# Reshaping a minibinder against a phage tail assembly protein

The binder covered a largely nonpolar, helical face of a phage tail assembly protein from Enterobacteriaceae, bordered by loops bearing acidic side chains.

Target sequence: MNKENVVTLDKPVVRGEQIIDQVTLMKPTAGTLRGVSLAAVANAEVDALIKVLPRMTAPMLTEQELAALELPDLVALAGKVVGFLSPSSAQ

Starting binder, 91 residues: MSERREEFRELIKRMMRRMEDVPGITVQTEFTVHLGFMKDAFKKIGDRELFEEALQALISFFRENGASEEELESVIRAHEKRIEEILREFQ

Modelled complex:
Amino acid sequence: MNKENVVTLDKPVVRGEQIIDQVTLMKPTAGTLRGVSLAAVANAEVDALIKVLPRMTAPMLTEQELAALELPDLVALAGKVVGFLSPSSAQ
Amino acid sequence: MSERREEFRELIKRMMRRMEDVPGITVQTEFTVHLGFMKDAFKKIGDRELFEEALQALISFFRENGASEEELESVIRAHEKRIEEILREFQ
Repeated sequence: MNKENVVTLDKPVVRGEQIIDQVTLMKPTAGTLRGVSLAAVANAEVDALIKVLPRMTAPMLTEQELAALELPDLVALAGKVVGFLSPSSAQ
Repeated sequence: MSERREEFRELIKRMMRRMEDVPGITVQTEFTVHLGFMKDAFKKIGDRELFEEALQALISFFRENGASEEELESVIRAHEKRIEEILREFQ
């Protein structure tokens, strides 16, 4: 497990008796971006992020759950998404 | 209107502080993400002056957290065209 790709939610998602307080971001493939503008995702446009994040989160967060997140938590997820699409420091 | 602006300022601070808890995120990526969220929020409000204030707050936040003036200038230059495009959308 790559802990750099784990985001701890300040306000966990409650799904019945299940509480989701940590989400792992998975690196996108071409299939992940199908039907969504790459430019919109790369520019952190909120509507585009809500569409791709269900395909990039483990456990999977639905669009409805993502739309209900507090903005600071969505920003944290967005940072990982945009980071995957941008050149990172050589490692 | 003053209360709404203050609530927004607090939200921007929470978003910036939240990103500090996300490991492996570059200043470039942080800037990209915050610009996208600020663009989305300010289109709904239609407040150009608040957007400019938020942009200065973002720059000050990076400076306070140890970004050099050279790094800040590089990041701002990299986003200059996007910032200009966002500002034009308020017209």

Every structure and binding effect here came from a prediction model, and none was measured. The binder's first two helices and their connecting loop lay across the target's Leu71 to Val82 stretch, with the second helix also reaching the region around target Asn43 and Val46. Each design was built from, and compared with, the current lead, initially the starting binder.

## R18E

R18E was strongly disfavored by the calculation. Binder Arg18 had formed salt bridges with target Asp10 and Asp73 and a hydrogen bond to the backbone of target Thr8. Glutamate still touched target Pro72 and Ala76, but lost those polar bonds and brought a negative charge near the aspartates, probably turning attraction into repulsion.

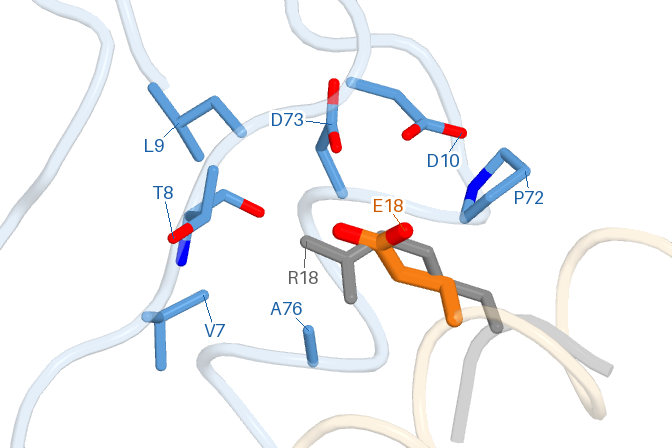
R18E near target Thr8, Asp10 and Asp73, with the old side chain gray, the new one orange and target residues blue. Only one of the repeated predictions is pictured each time, with dashes for its possible hydrogen bonds; the text counts only contacts that most of the models share.

## R14M/R18V/V33R

This design scored far below the current lead. The model could not place it reliably, so its contacts were unknown. It removed the binder arginines that had paired with target Glu70, Asp10 and Asp73, and put a charge where binder Val33 had met target Ala44, Ala78 and Val82. Any of these could have contributed.

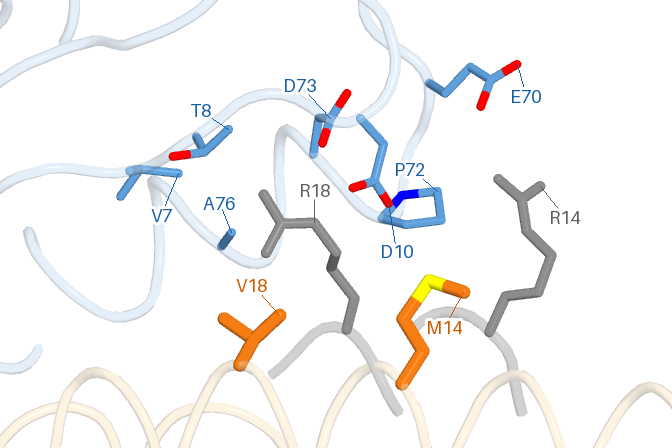
R14M and R18V laid onto the earlier pose, near target Asp10, Glu70 and Asp73.

## I25T/G36P/F37I

Together, these changes were predicted to weaken binding greatly. Binder Thr25 lost isoleucine's contact with target Gly79 and Lys80. Binder Ile37 kept target Leu71, Leu74 and Val75 but, unlike phenylalanine, missed Val46, Leu49 and Ala78. Binder Pro36 touched target Ala44 and Glu45, though proline may have strained the second helix.

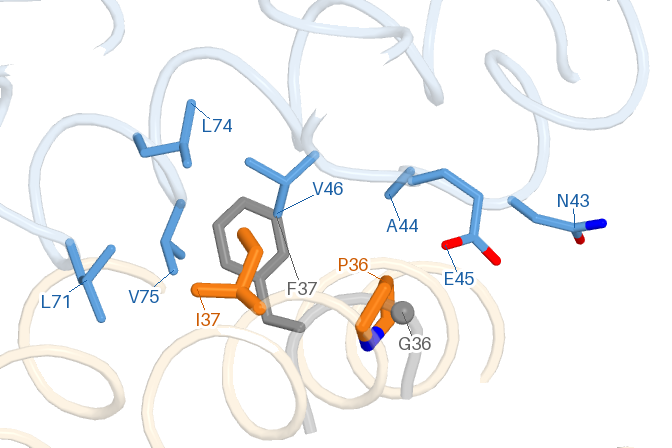
G36P and F37I beside target Ala44, Glu45, Val46 and Leu74.

## R14V/R18Y/G36N

The calculation strongly disfavored this combination, and its position on the target was too uncertain to interpret. Neither valine nor tyrosine could supply the positive charge of the binder's arginines, a plausible cause, though the effect of replacing binder Gly36 could not be separated.

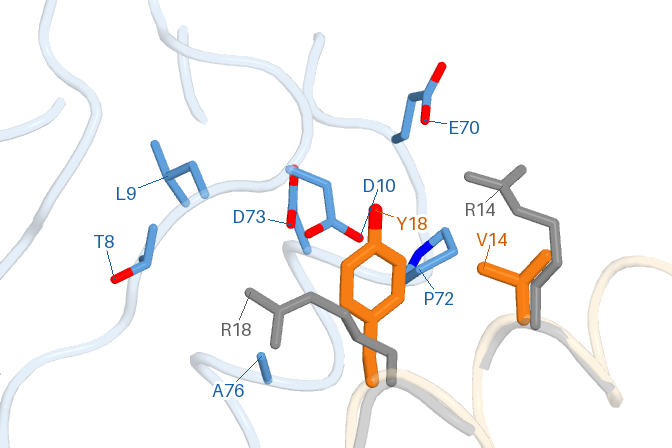
R14V and R18Y overlaid on the earlier pose, near target Asp10, Glu70 and Asp73.

## M19L

M19L was predicted to strengthen binding and became the current lead. Binder Met19 had touched target Val75 and Gly79, whereas leucine touched only Val75, and some packing elsewhere also disappeared. The contacts did not explain the gain, although a less flexible hydrophobic side chain may have been easier to hold in place.

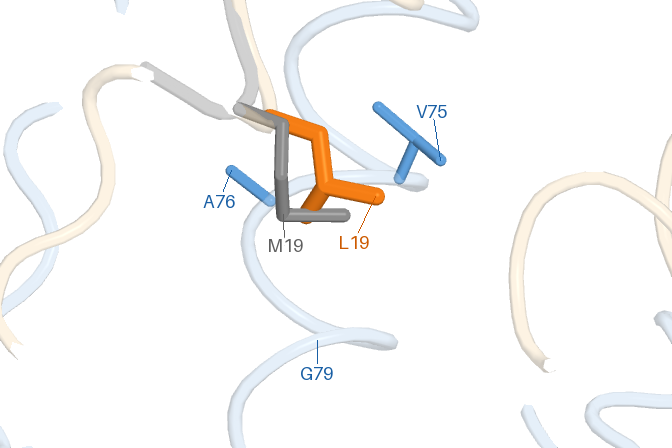
M19L beside target Val75, Ala76 and Gly79.

## P23A/V33A/F37M

This design scored below the current lead. Binder Ala23 preserved the backbone hydrogen bond to target Lys80. Binder Ala33, however, retained only target Ala78, and binder Met37 lost target Leu49, Leu71 and Ala78. Thinner coverage of the nonpolar face was the likely cost.

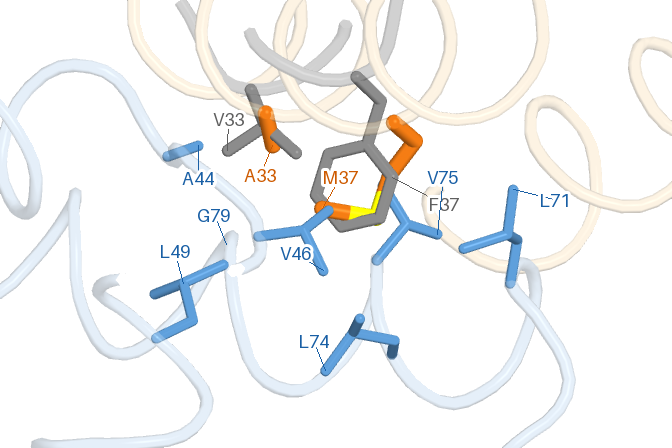
V33A and F37M facing target Ala44, Val46, Leu49, Leu71 and Val75.

## E30Q

E30Q left predicted binding about the same and was not kept. Neither glutamate nor glutamine at binder position 30 made lasting contact with the target, so the charge apparently mattered little.

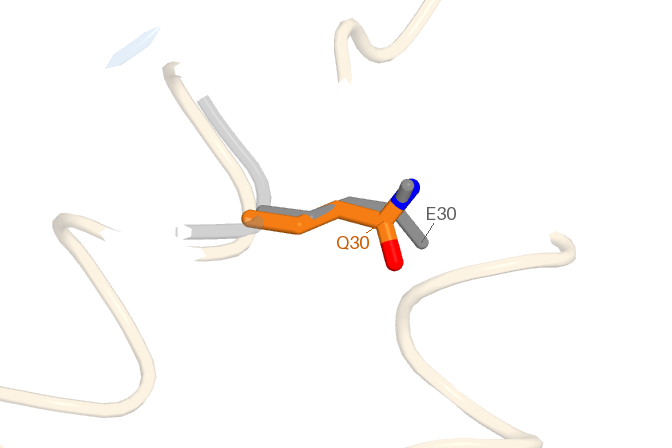
E30Q, with no target residue close enough to draw.

## H79R

H79R was disfavored by the calculation. This position in the binder's fourth helix had no consistent target contact before or after. Binder Ile25 lost its contact with target Gly79, but that had also happened with E30Q, so the decline remained unexplained.

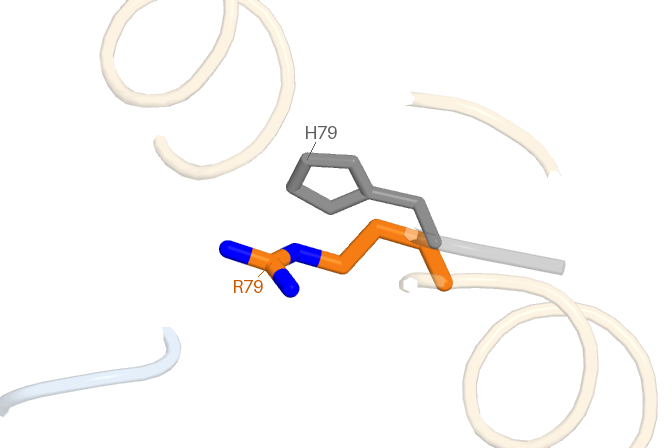
H79R, with no target residue within drawing distance.

## M15L/L19F/V33A

These changes scored far below the current lead. Binder Leu15 kept methionine's contacts with target Leu71, Pro72 and Val75, and binder Phe19 reached beyond target Val75 to Ala76 and Gly79. Binder Ala33 only grazed the target. Lost valine packing or an awkward fit of the ring could have been responsible.

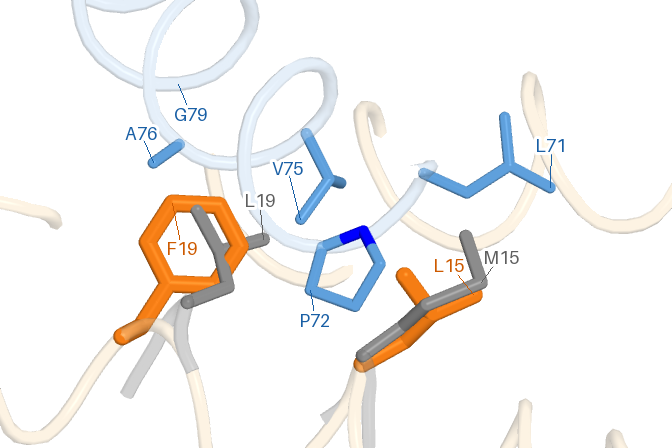
M15L and L19F against target Leu71, Pro72, Val75, Ala76 and Gly79.

## T32I

The calculation was essentially indifferent to T32I, and the current lead stayed. Binder Ile32 rested against target Asn43 and Val82 just as threonine had, suggesting that this site accepted either branched side chain, polar or not.

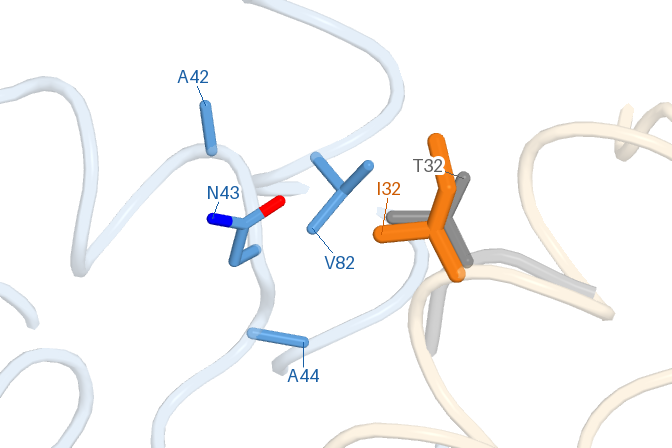
T32I beside target Asn43 and Val82.

## V33I/G36Y/R82L

A large weakening of binding was predicted for this design. Binder Ile33, although bigger than valine, lost target Val75 and Ala78. Binder Tyr36 met target Asn43 and Glu45, while binder Leu82 gave up arginine's hydrogen bond to the Asn43 backbone. The binder's loop contacts also shifted, suggesting that the added bulk had altered how it sat.

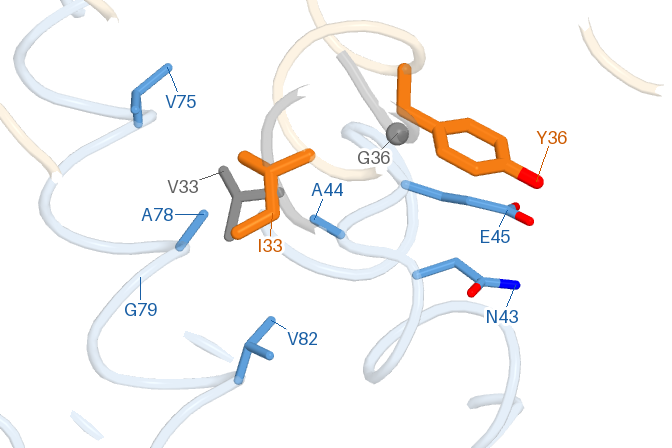
V33I and G36Y near target Asn43, Glu45, Val75, Ala78 and Val82.

## M1S

M1S scored level with the current lead and was set aside. The binder's first residue did not engage the target in either form, consistent with the lack of effect.

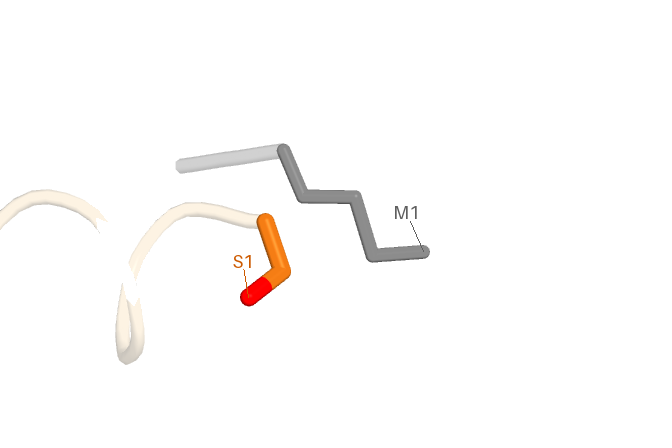
M1S, with no target residue near enough to show.

## K39I

K39I was predicted to weaken binding substantially. In the current lead, binder Lys39 formed a salt bridge with target Glu45, whereas isoleucine found no stable partner. As a lone change, it pointed to the value of a positive charge at this edge.

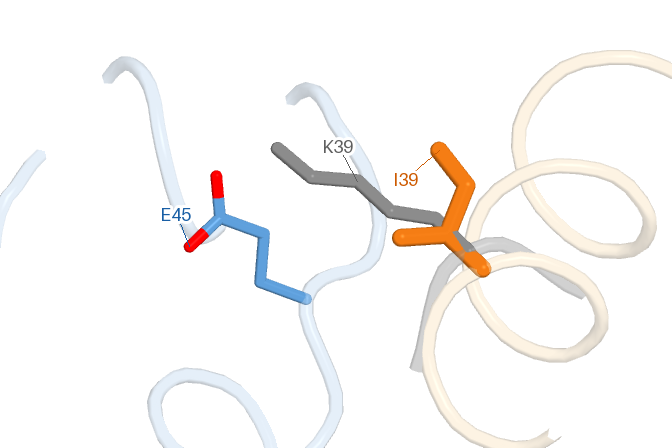
K39I near target Glu45.

## M1S/R18K/L19E

The calculation placed this design far below the current lead. Binder Lys18 reproduced arginine's bonds to target Thr8, Asp10 and Asp73, and M1S alone had been neutral. Suspicion therefore fell on binder Glu19, which pressed a charge against nonpolar target Val75, although a cost from lysine could not be excluded.

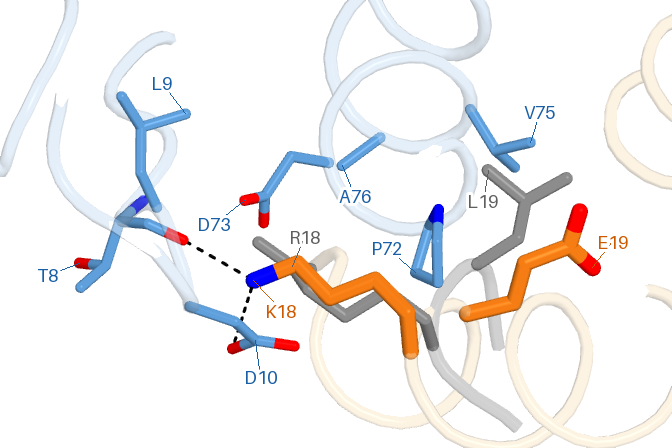
R18K and L19E near target Thr8, Asp10, Asp73 and Val75.

## L11G/R18Y/L19F

This combination was heavily disfavored by the calculation. Binder Gly11 had no side chain to cover target Leu71. Binder Tyr18 traded the polar bonds for contact with target Leu71, Pro72 and Val75, while binder Phe19 added target Gly79. Binder Arg14 also lost its salt bridge to target Glu70. The new aromatic packing apparently could not compensate.

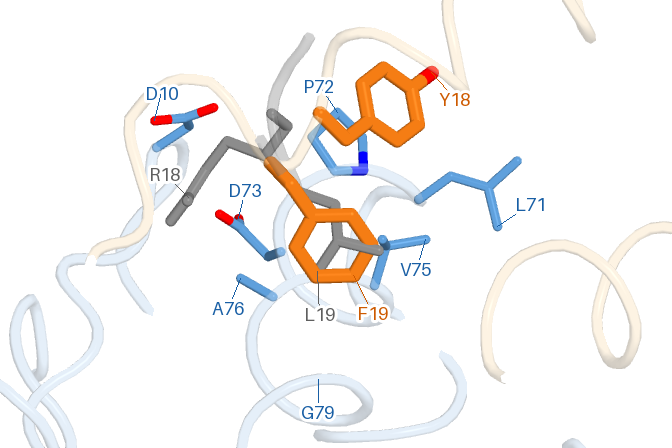
R18Y and L19F near target Asp10, Leu71, Pro72, Asp73 and Val75.

## T32I/I45T/A54S

This design scored above the current lead and replaced it, carrying all three changes forward. Binder Ile32 kept target Asn43 and Val82, while binder positions 45 and 54 made no persistent target contact before or after. Because T32I alone had been neutral, the other changes presumably contributed, perhaps through the binder's own fold, but the contacts offered no explanation.

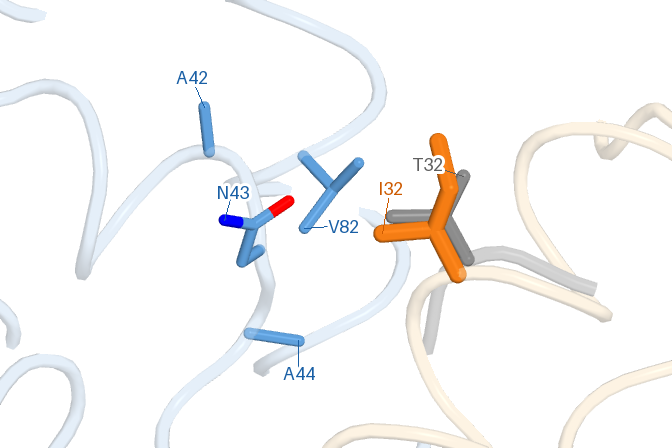
T32I next to target Ala42, Asn43, Ala44 and Val82.

## F37Y

F37Y was predicted to weaken binding sharply. Binder Phe37 had nestled among target Val46, Leu49, Leu71, Leu74, Val75 and Ala78, but tyrosine retained only Val75. Burying a hydroxyl without a hydrogen-bond partner is costly, which probably kept the ring from settling into this hydrophobic pocket.

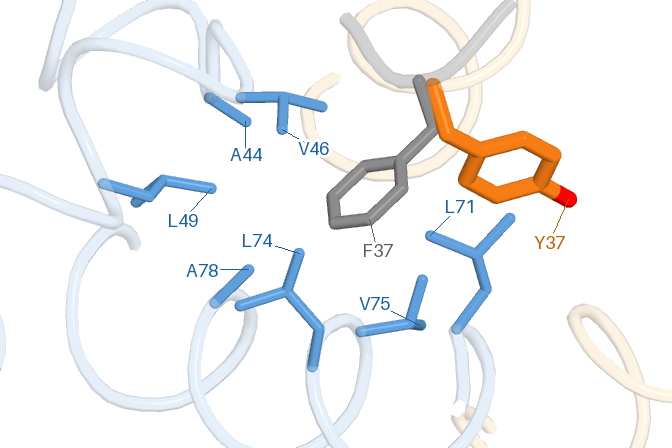
F37Y facing target Val46, Leu49, Leu71, Leu74, Val75 and Ala78.

## L11I/G36M/K39D

These changes scored far below the current lead. Binder Ile11 preserved contact with target Leu71 and Pro72, and binder Met36 leaned on target Ala44, but binder Asp39 lost the salt bridge to target Glu45. That loss echoed K39I, though methionine's bulk may also have mattered, since packing against target Ala76, Gly79 and Val82 thinned.

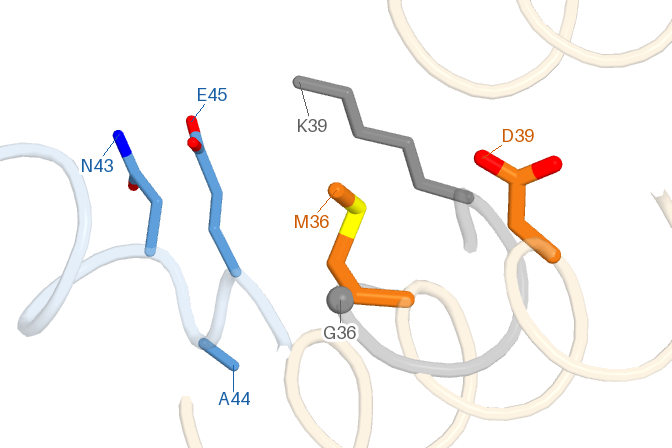
G36M and K39D near target Asn43, Ala44 and Glu45.

## The resulting binder

The best design carried M19L/T32I/I45T/A54S. It scored far above the starting binder, with a confidently modelled interface.

Final sequence: MSERREEFRELIKRMMRRLEDVPGITVQTEFIVHLGFMKDAFKKTGDRELFEESLQALISFFRENGASEEELESVIRAHEKRIEEILREFQ

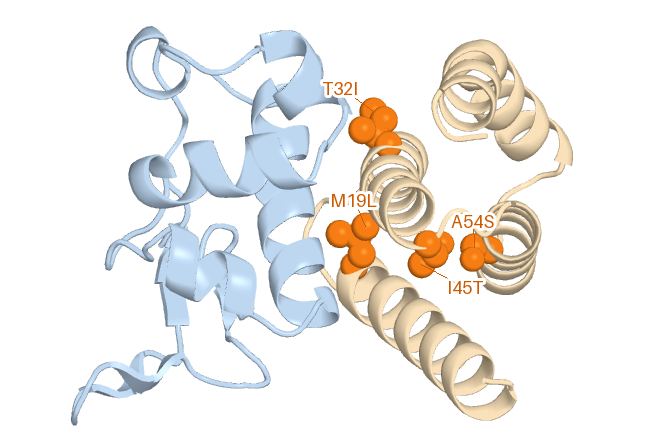
The final complex, with the target pale blue, the binder pale orange and side chains differing from the start as orange spheres.

## What this target wants from a binder

The predictions favored a close-fitting nonpolar center. Binder Phe37 filled the pocket around target Val46, Leu49 and Leu74, and leucine was preferred to methionine at binder position 19, against target Val75. Binder Leu11 and Met15 covered target Leu71 and Pro72, and binder Val33 met target Ala78 and Val82, although these positions were never varied alone. Binder position 32 accepted threonine or isoleucine.

At the acidic rim, the predictions favored positive side chains, most clearly binder Arg18 against target Asp10 and Asp73, and binder Lys39 against target Glu45. Binder Arg14, paired with target Glu70, and binder Arg82, bonded to the target's Asn43 backbone, also looked worth keeping, on weaker evidence.

The clearest things to avoid, according to the calculations, were an acid at binder position 18, tyrosine at 37 and loss of the lysine at 39. Designs with a charged or aromatic residue at binder position 19, or with Val33 or Gly36 replaced, were also disfavored, but always alongside other changes.